# Designing a minibinder against a Phycisphaerae protein tyrosine phosphatase

The target phosphatase sequence, possibly one domain of the protein: MQPDGSPIRVLFLCLGNICRSPAAEGIFIHRARERGVLDRFEVDSAGLGGWHAGERPDPRTLAEAARRGIHVPSIARQLAERDLDHHHVIVYMDAQNRAGLERRGAPRDRLRAMSSFRPDAGPDDVADPYEHGPEAFVAMFDHLERAVDGMLDELAGGDSSRAAGARGVRR

The starting 67-residue minibinder: MHFDYLTPEEAEELRRIFSKFERKEKRGELLSKEDQEEFTRAFRKLKNPAGKREVMKVFKQFAHLLQ

Co-folded model of the target and the binder:
Amino acid sequence: MQPDGSPIRVLFLCLGNICRSPAAEGIFIHRARERGVLDRFEVDSAGLGGWHAGERPDPRTLAEAARRGIHVPSIARQLAERDLDHHHVIVYMDAQNRAGLERRGAPRDRLRAMSSFRPDAGPDDVADPYEHGPEAFVAMFDHLERAVDGMLDELAGGDSSRAAGARGVRR
Amino acid sequence: MHFDYLTPEEAEELRRIFSKFERKEKRGELLSKEDQEEFTRAFRKLKNPAGKREVMKVFKQFAHLLQ
């Protein structure tokens, strides 16, 4: 929550905006809702490239999300100039994403690696699953779920899990 | 560069595009908006999912040239 009570604006960014950043967006929304803190955030995702613009997430992303009961609302879009000043935090998936953001003039103090939020040791990068099989999508979701939980602990203080009732979203 | 899952016409177009990207990389140049649109149009015309994955694997070698 911003000091003036307005939401924290979060952008998840990857290369194509059909696998990693849509999954992160969906997981974040799902977990924030379970914790009763979703209204503290405005959440979006984008890609460095535009070749998927207007598409829904990759079917394999959607299939793994559905298996976990997670809705992914994303529609792919390319990072726009306005994003660089709009979001309070831009969360990138790998070193190449970071470099692309810096080249576009993104403020360095707003850039966080997705993996930097994990409470445990793990890979520095969220690997791109696009050219790989189903186990890469499972691994992607496992990584992102751990990172999102840490992200919510850091940004929401973890204090609102009591309000969520521990039974998950609206059972 | 070789593409197992593209038609000859698709492969020729993608090779031309990636050869341009190689030259730009060697010259220290970034991909222009026009370069990115050209790749997007060629990529979206691909019908075979395996071909799309193959092409994206190559494109990722040049992703550091995006602006």

The site is mostly loops, which present the target's Leu15, Trp51, His52, Gln78, Asp128, Tyr130 and Glu131, with Gln96 and Arg103 contributed by helices. The binder meets it chiefly through helices 2 and 3. Every structure and binding outcome here is a prediction, with no experimental measurement behind it. Each candidate carries mutations to the running best, initially the starting design.

Candidate 1. Introduce F39Y+R44I+K52V+A63M and what you get is a large decline in predicted binding. No reliable pose emerges, so the new contacts are unknown. In the starting design, binder Arg44 hydrogen-bonds to the target's backbone at Trp51 and Ala53, which an isoleucine side chain cannot do, but any of these mutations could be responsible.

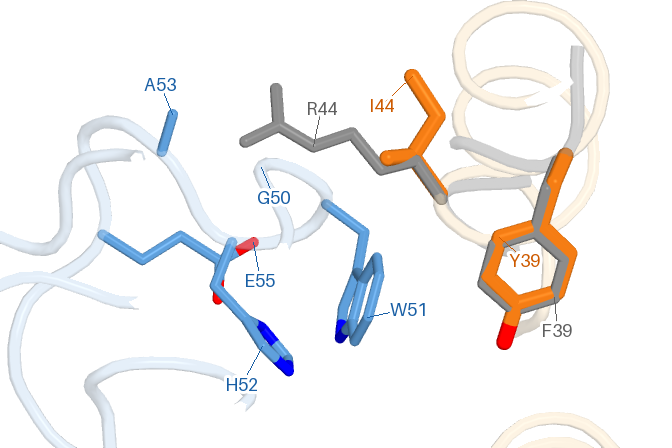
R44I and F39Y, laid onto the earlier pose near target Trp51, His52 and Ala53, with old side chains gray, new ones orange and target residues blue. These views use one predicted model apiece and draw its polar contacts as dashes; the text follows the consensus of the predictions, so the two can differ.

Candidate 2. Relative to the running best, Q36E+M56H+F59M gives a better predicted binder. Binder His56 packs against target Trp51 and Tyr130 as methionine did, and adds hydrogen bonds to target Trp51 and His52. In helix 2, binder Glu36 keeps the hydrogen bond to target Gln78, while in helix 3, Met59 still lies against the tryptophan. The histidine is a plausible, though unisolated, source of the gain. All three mutations are carried forward.

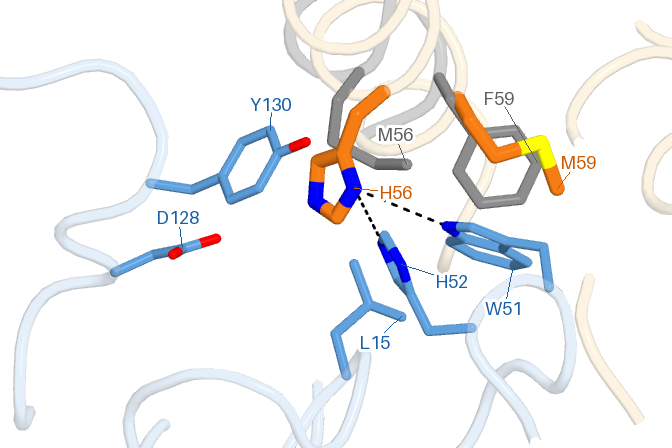
M56H and F59M with target Trp51, His52 and Tyr130.

Candidate 3. Predicted binding after K57I is stronger. In helix 3, the lysine touched target Glu131, whereas isoleucine also reaches target Tyr130. A branched hydrocarbon probably suits that aromatic ring, enough to offset a lost backbone hydrogen bond between binder Ala63 and target Arg103. The mutation is kept.

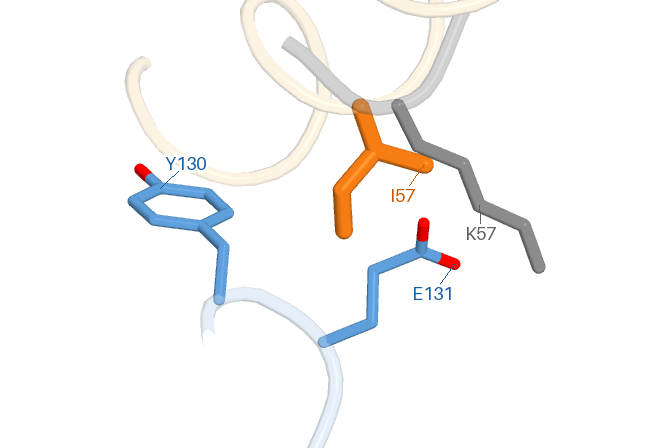
K57I beside target Tyr130 and Glu131.

Candidate 4. Introduce E36V+F39M+A63S and modelled binding falls sharply. Binder Met39 and Ser63 preserve the contacts with target Trp51 and Leu15, respectively, but Val36 cannot hydrogen-bond to target Gln78 and makes no lasting contact. That loss may matter, as may the replacement of an aromatic ring at position 39.

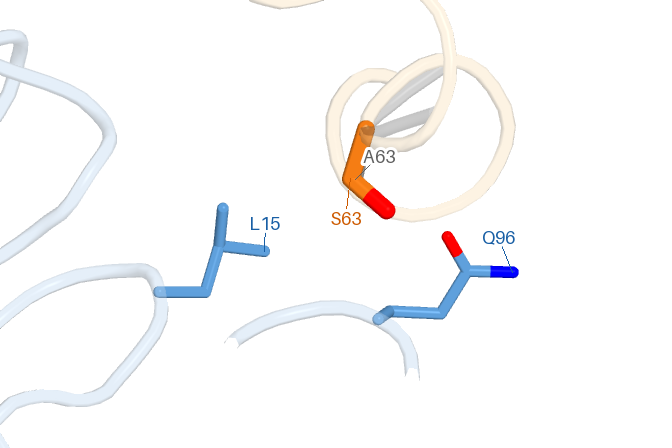
A63S near target Leu15 and Gln96.

Candidate 5. Relative to the running best, E25V+K26E+K52R+H64P improves predicted binding. Binder Lys52 only grazed target Glu55 and Tyr130, but arginine, with its broad charged tip, forms a salt bridge to Glu55. Binder positions 25 and 26, in helix 1, stay clear of the target, and Pro64 retains the backbone hydrogen bond to target Arg103. The salt bridge is the likeliest explanation, although it is not tested alone. All four mutations join the running best.

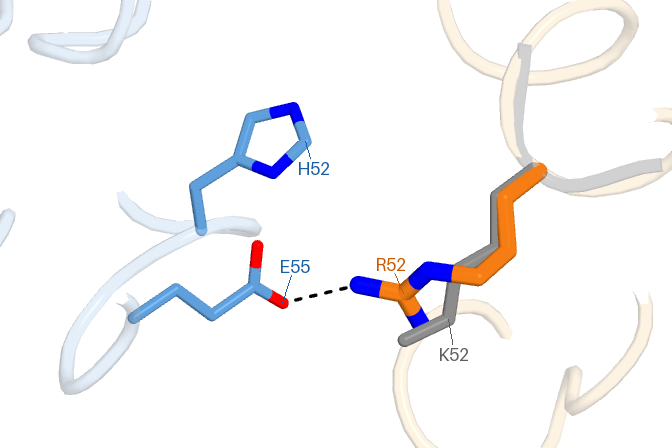
K52R with target His52 and Glu55.

Candidate 6. Predicted binding after H56K is much weaker. The lysine rests against target His52 and Tyr130, but loses the histidine's hydrogen bonds and its packing on target Trp51. A flexible, charged chain appears to be a poor substitute for a compact polar ring among these aromatics.

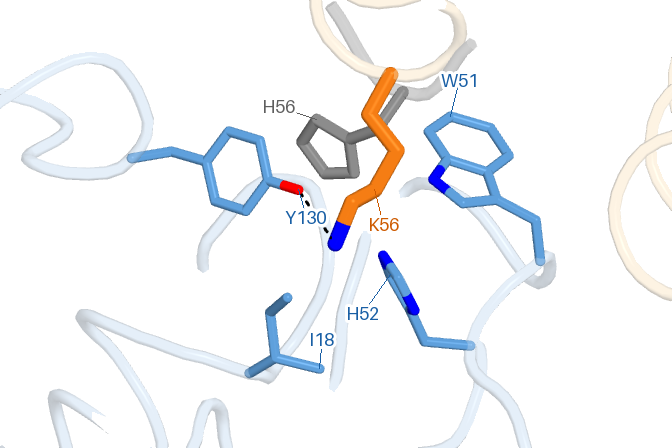
H56K among target Trp51, His52 and Tyr130.

Candidate 7. Introduce K24L+F43Y+H56Y+I57K and the result is a steep drop in computed binding. Binder Tyr56 hydrogen-bonds to target Asp128 instead of Trp51 and His52, Lys57 gives up the contact with target Tyr130, and Leu24 remains off the interface. Binder Leu66 also loses its backbone bond to target Arg103. New hydrogen bonds, including those from binder Tyr43 to target His52 and Tyr130, apparently do not compensate.

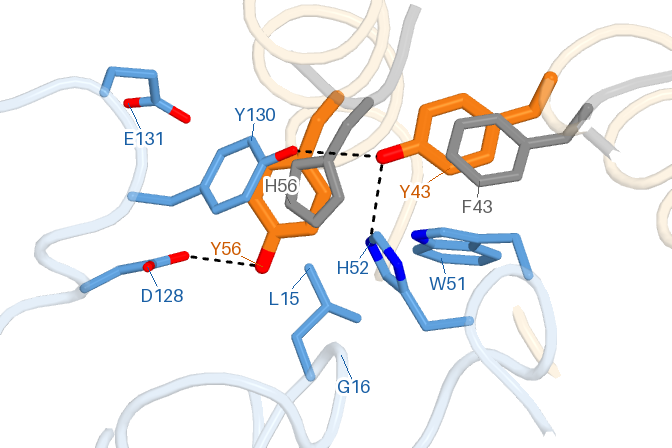
H56Y and F43Y with target Trp51, His52, Asp128 and Tyr130.

Candidate 8. Relative to the running best, R53L yields a poorer predicted binder. Leucine removes a positive charge from the vicinity of target Arg60 and still packs on target Tyr130, which ought to help. Elsewhere, binder Leu30 loses touch with target Arg103, but the local contacts do not explain the decline.

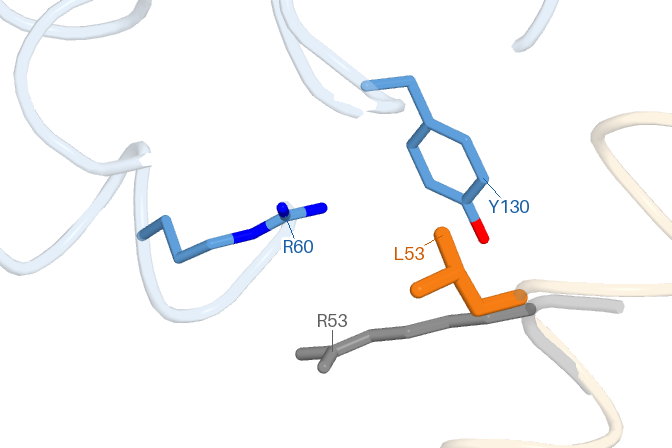
R53L near target Arg60 and Tyr130.

Candidate 9. Predicted binding after E36N+F39K+L66Y is far weaker, with no dependable pose. In the running best, binder Phe39 packs on target Trp51, and Leu66, in the terminal loop, touches target Leu48 and Trp51. A charged lysine or a bulkier tyrosine may disturb this packing, while the shorter Asn36 may not reach target Gln78.

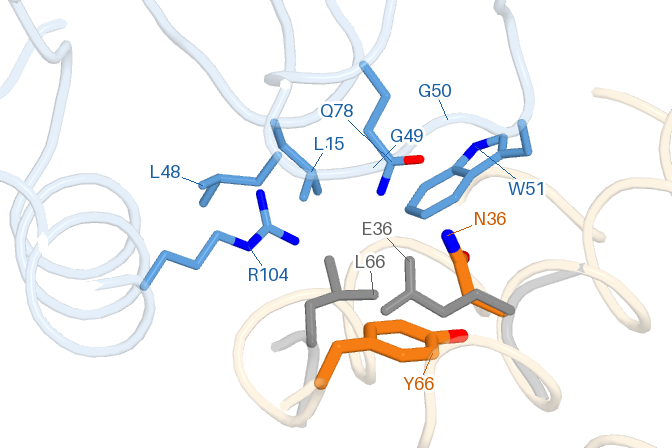
L66Y and E36N, laid onto the earlier pose near target Leu48, Trp51 and Gln78.

Candidate 10. Introduce L30Y+F39M+F43K+P64A and you get a large predicted loss of binding and an uncertain pose. Binder Phe39 and Phe43 both lay against target Trp51, so helix 2 plausibly loses an aromatic anchor. The other mutations alter residues that met target Arg103 and may contribute.

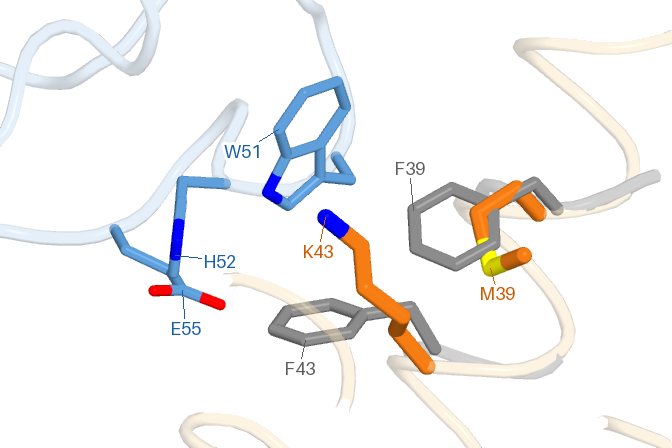
F43K and F39M, laid onto the earlier pose near target Trp51 and His52.

Candidate 11. Relative to the running best, F39Y+F43Y+Q67R makes a much poorer predicted binder. The tyrosines keep the phenylalanines' packing around target Trp51, and binder Arg67 keeps the backbone hydrogen bond to target Arg104. These contacts leave the drop unexplained, though burying hydroxyl groups could be costly.

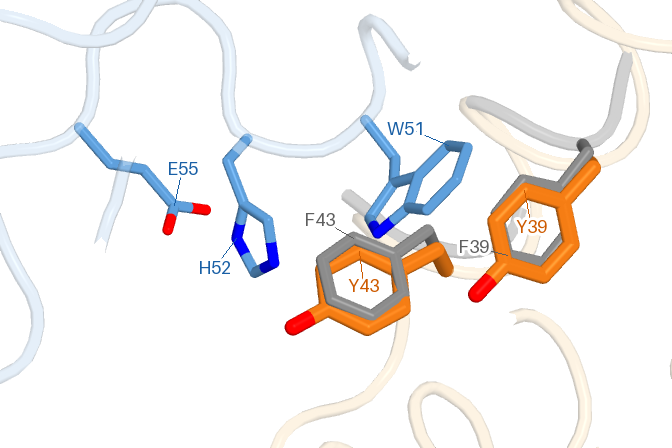
F43Y and F39Y beside target Trp51 and His52.

Candidate 12. Computed binding after L30V+R44L+K60R+Q67E is much weaker, and the binder cannot be placed reliably. Leucine cannot reproduce the hydrogen bond from binder Arg44 to the backbone of target Ala53. Arginine preserves the charge of binder Lys60 but may fit differently against target Asp128 and Glu131. No mutation can be singled out.

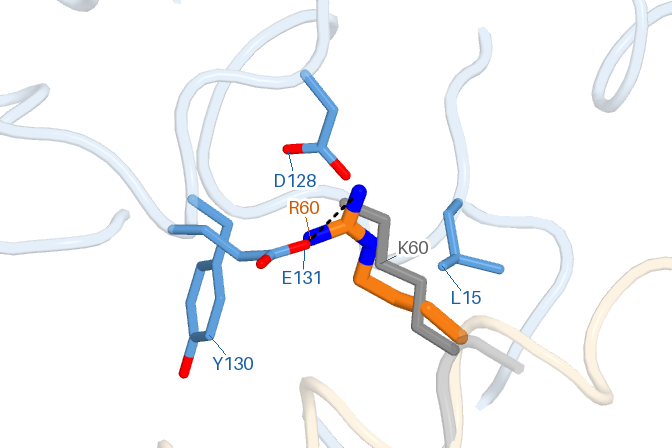
K60R with target Leu15, Asp128 and Glu131.

Candidate 13. Introduce L30A+E36I+R53Q and predicted binding declines steeply, leaving no trustworthy pose. Binder Ala30 offers less surface to target Arg103, and Ile36 has no polar group for target Gln78. Gln53 removes the like charge near target Arg60, but its own effect cannot be separated.

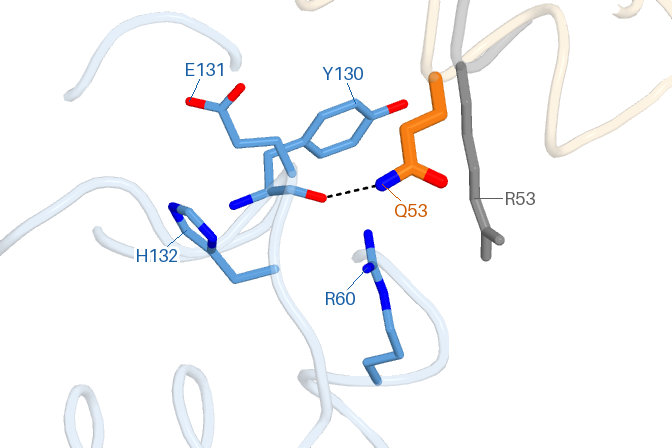
R53Q near target Arg60 and Tyr130.

Candidate 14. Relative to the running best, F39Y+R52K+K60Y gives a far poorer predicted binder, with an unresolved pose. Binder Lys60 formed salt bridges with target Asp128 and Glu131, which neutral tyrosine cannot replace. Reverting binder position 52 may also forfeit the bridge to target Glu55.

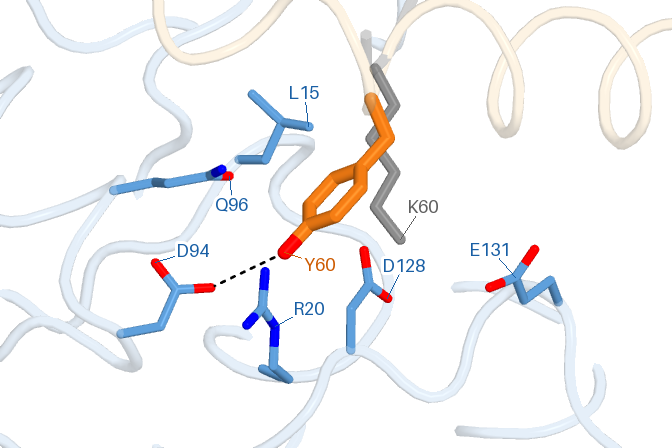
K60Y, laid onto the earlier pose near target Leu15, Asp128 and Glu131.

Candidate 15. Predicted binding after E36T+A63F+L66R is far weaker, and no convincing pose is found. Binder Ala63 sat against target Leu15, where phenylalanine may be too large. Binder Arg66 would put a charge near target Arg103, and Thr36 may fall short of target Gln78.

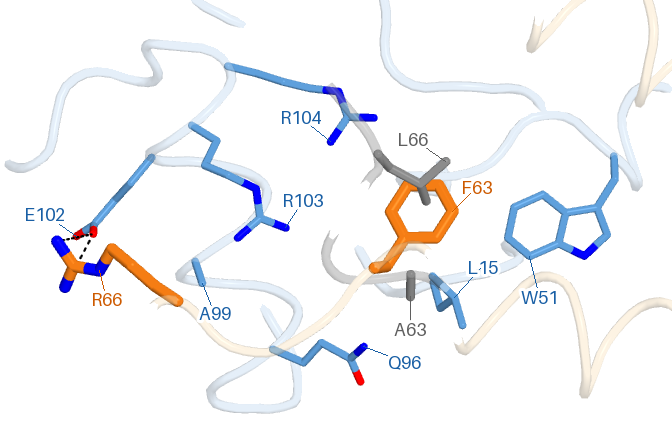
A63F and L66R, laid onto the earlier pose near target Leu15, Trp51 and Arg103.

Candidate 16. Introduce H56R and what you get is a decline in predicted binding. Arginine packs on target Trp51, His52 and Tyr130 and hydrogen-bonds to His52, but the bond to Trp51 is gone. Binder Pro64 gains contact with target Gln96, while Lys60 loses its bridge to target Glu131. Preserving more of histidine's contacts may explain why arginine costs less than lysine.

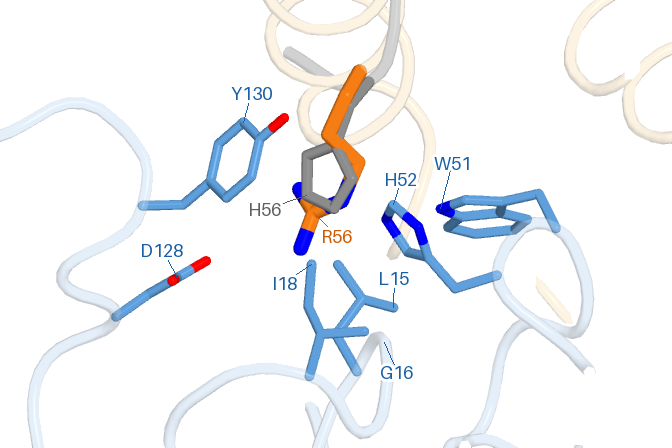
H56R among target Trp51, His52 and Tyr130.

The overall best is candidate 5, which combines E25V+K26E+Q36E+K52R+M56H+K57I+F59M+H64P. It has a confidently modelled interface and is predicted to bind far better than the starting design.

Its sequence: MHFDYLTPEEAEELRRIFSKFERKVERGELLSKEDEEEFTRAFRKLKNPAGRREVHIVMKQFAPLLQ

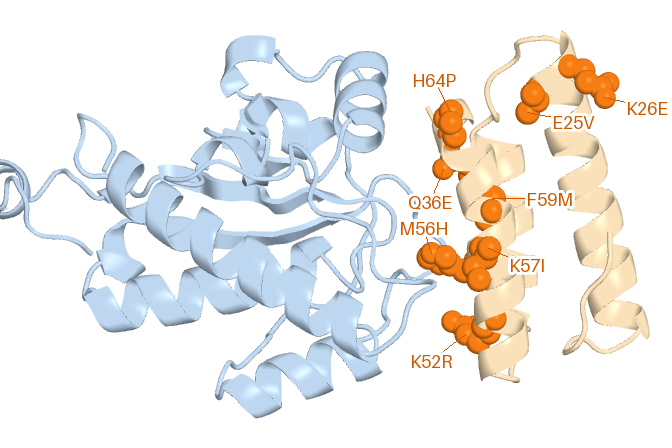
The whole final complex, with the target pale blue, the binder pale orange and side chains that differ from the start as orange spheres.

The predictions favor a binder that surrounds the target's Trp51 with nonpolar side chains, here Phe39, Phe43, Met59 and Leu66. Single mutations give the firmest support to histidine at binder position 56, which both packs and hydrogen-bonds among the target's aromatics, and to isoleucine at 57, against target Tyr130. They also favor arginine over leucine at 53, despite the nearby like charge.

On the weaker evidence of grouped mutations, the predictions favor binder Arg52 for target Glu55, Lys60 for target Asp128 and Glu131, Glu36 for target Gln78, Arg44 for the backbone of target Ala53, and a small Ala63 against target Leu15. They argue against long cationic side chains at 56 and, more tentatively, against replacing either helix 2 phenylalanine, putting short or nonpolar residues at 36, or adding bulk at 63 and 66.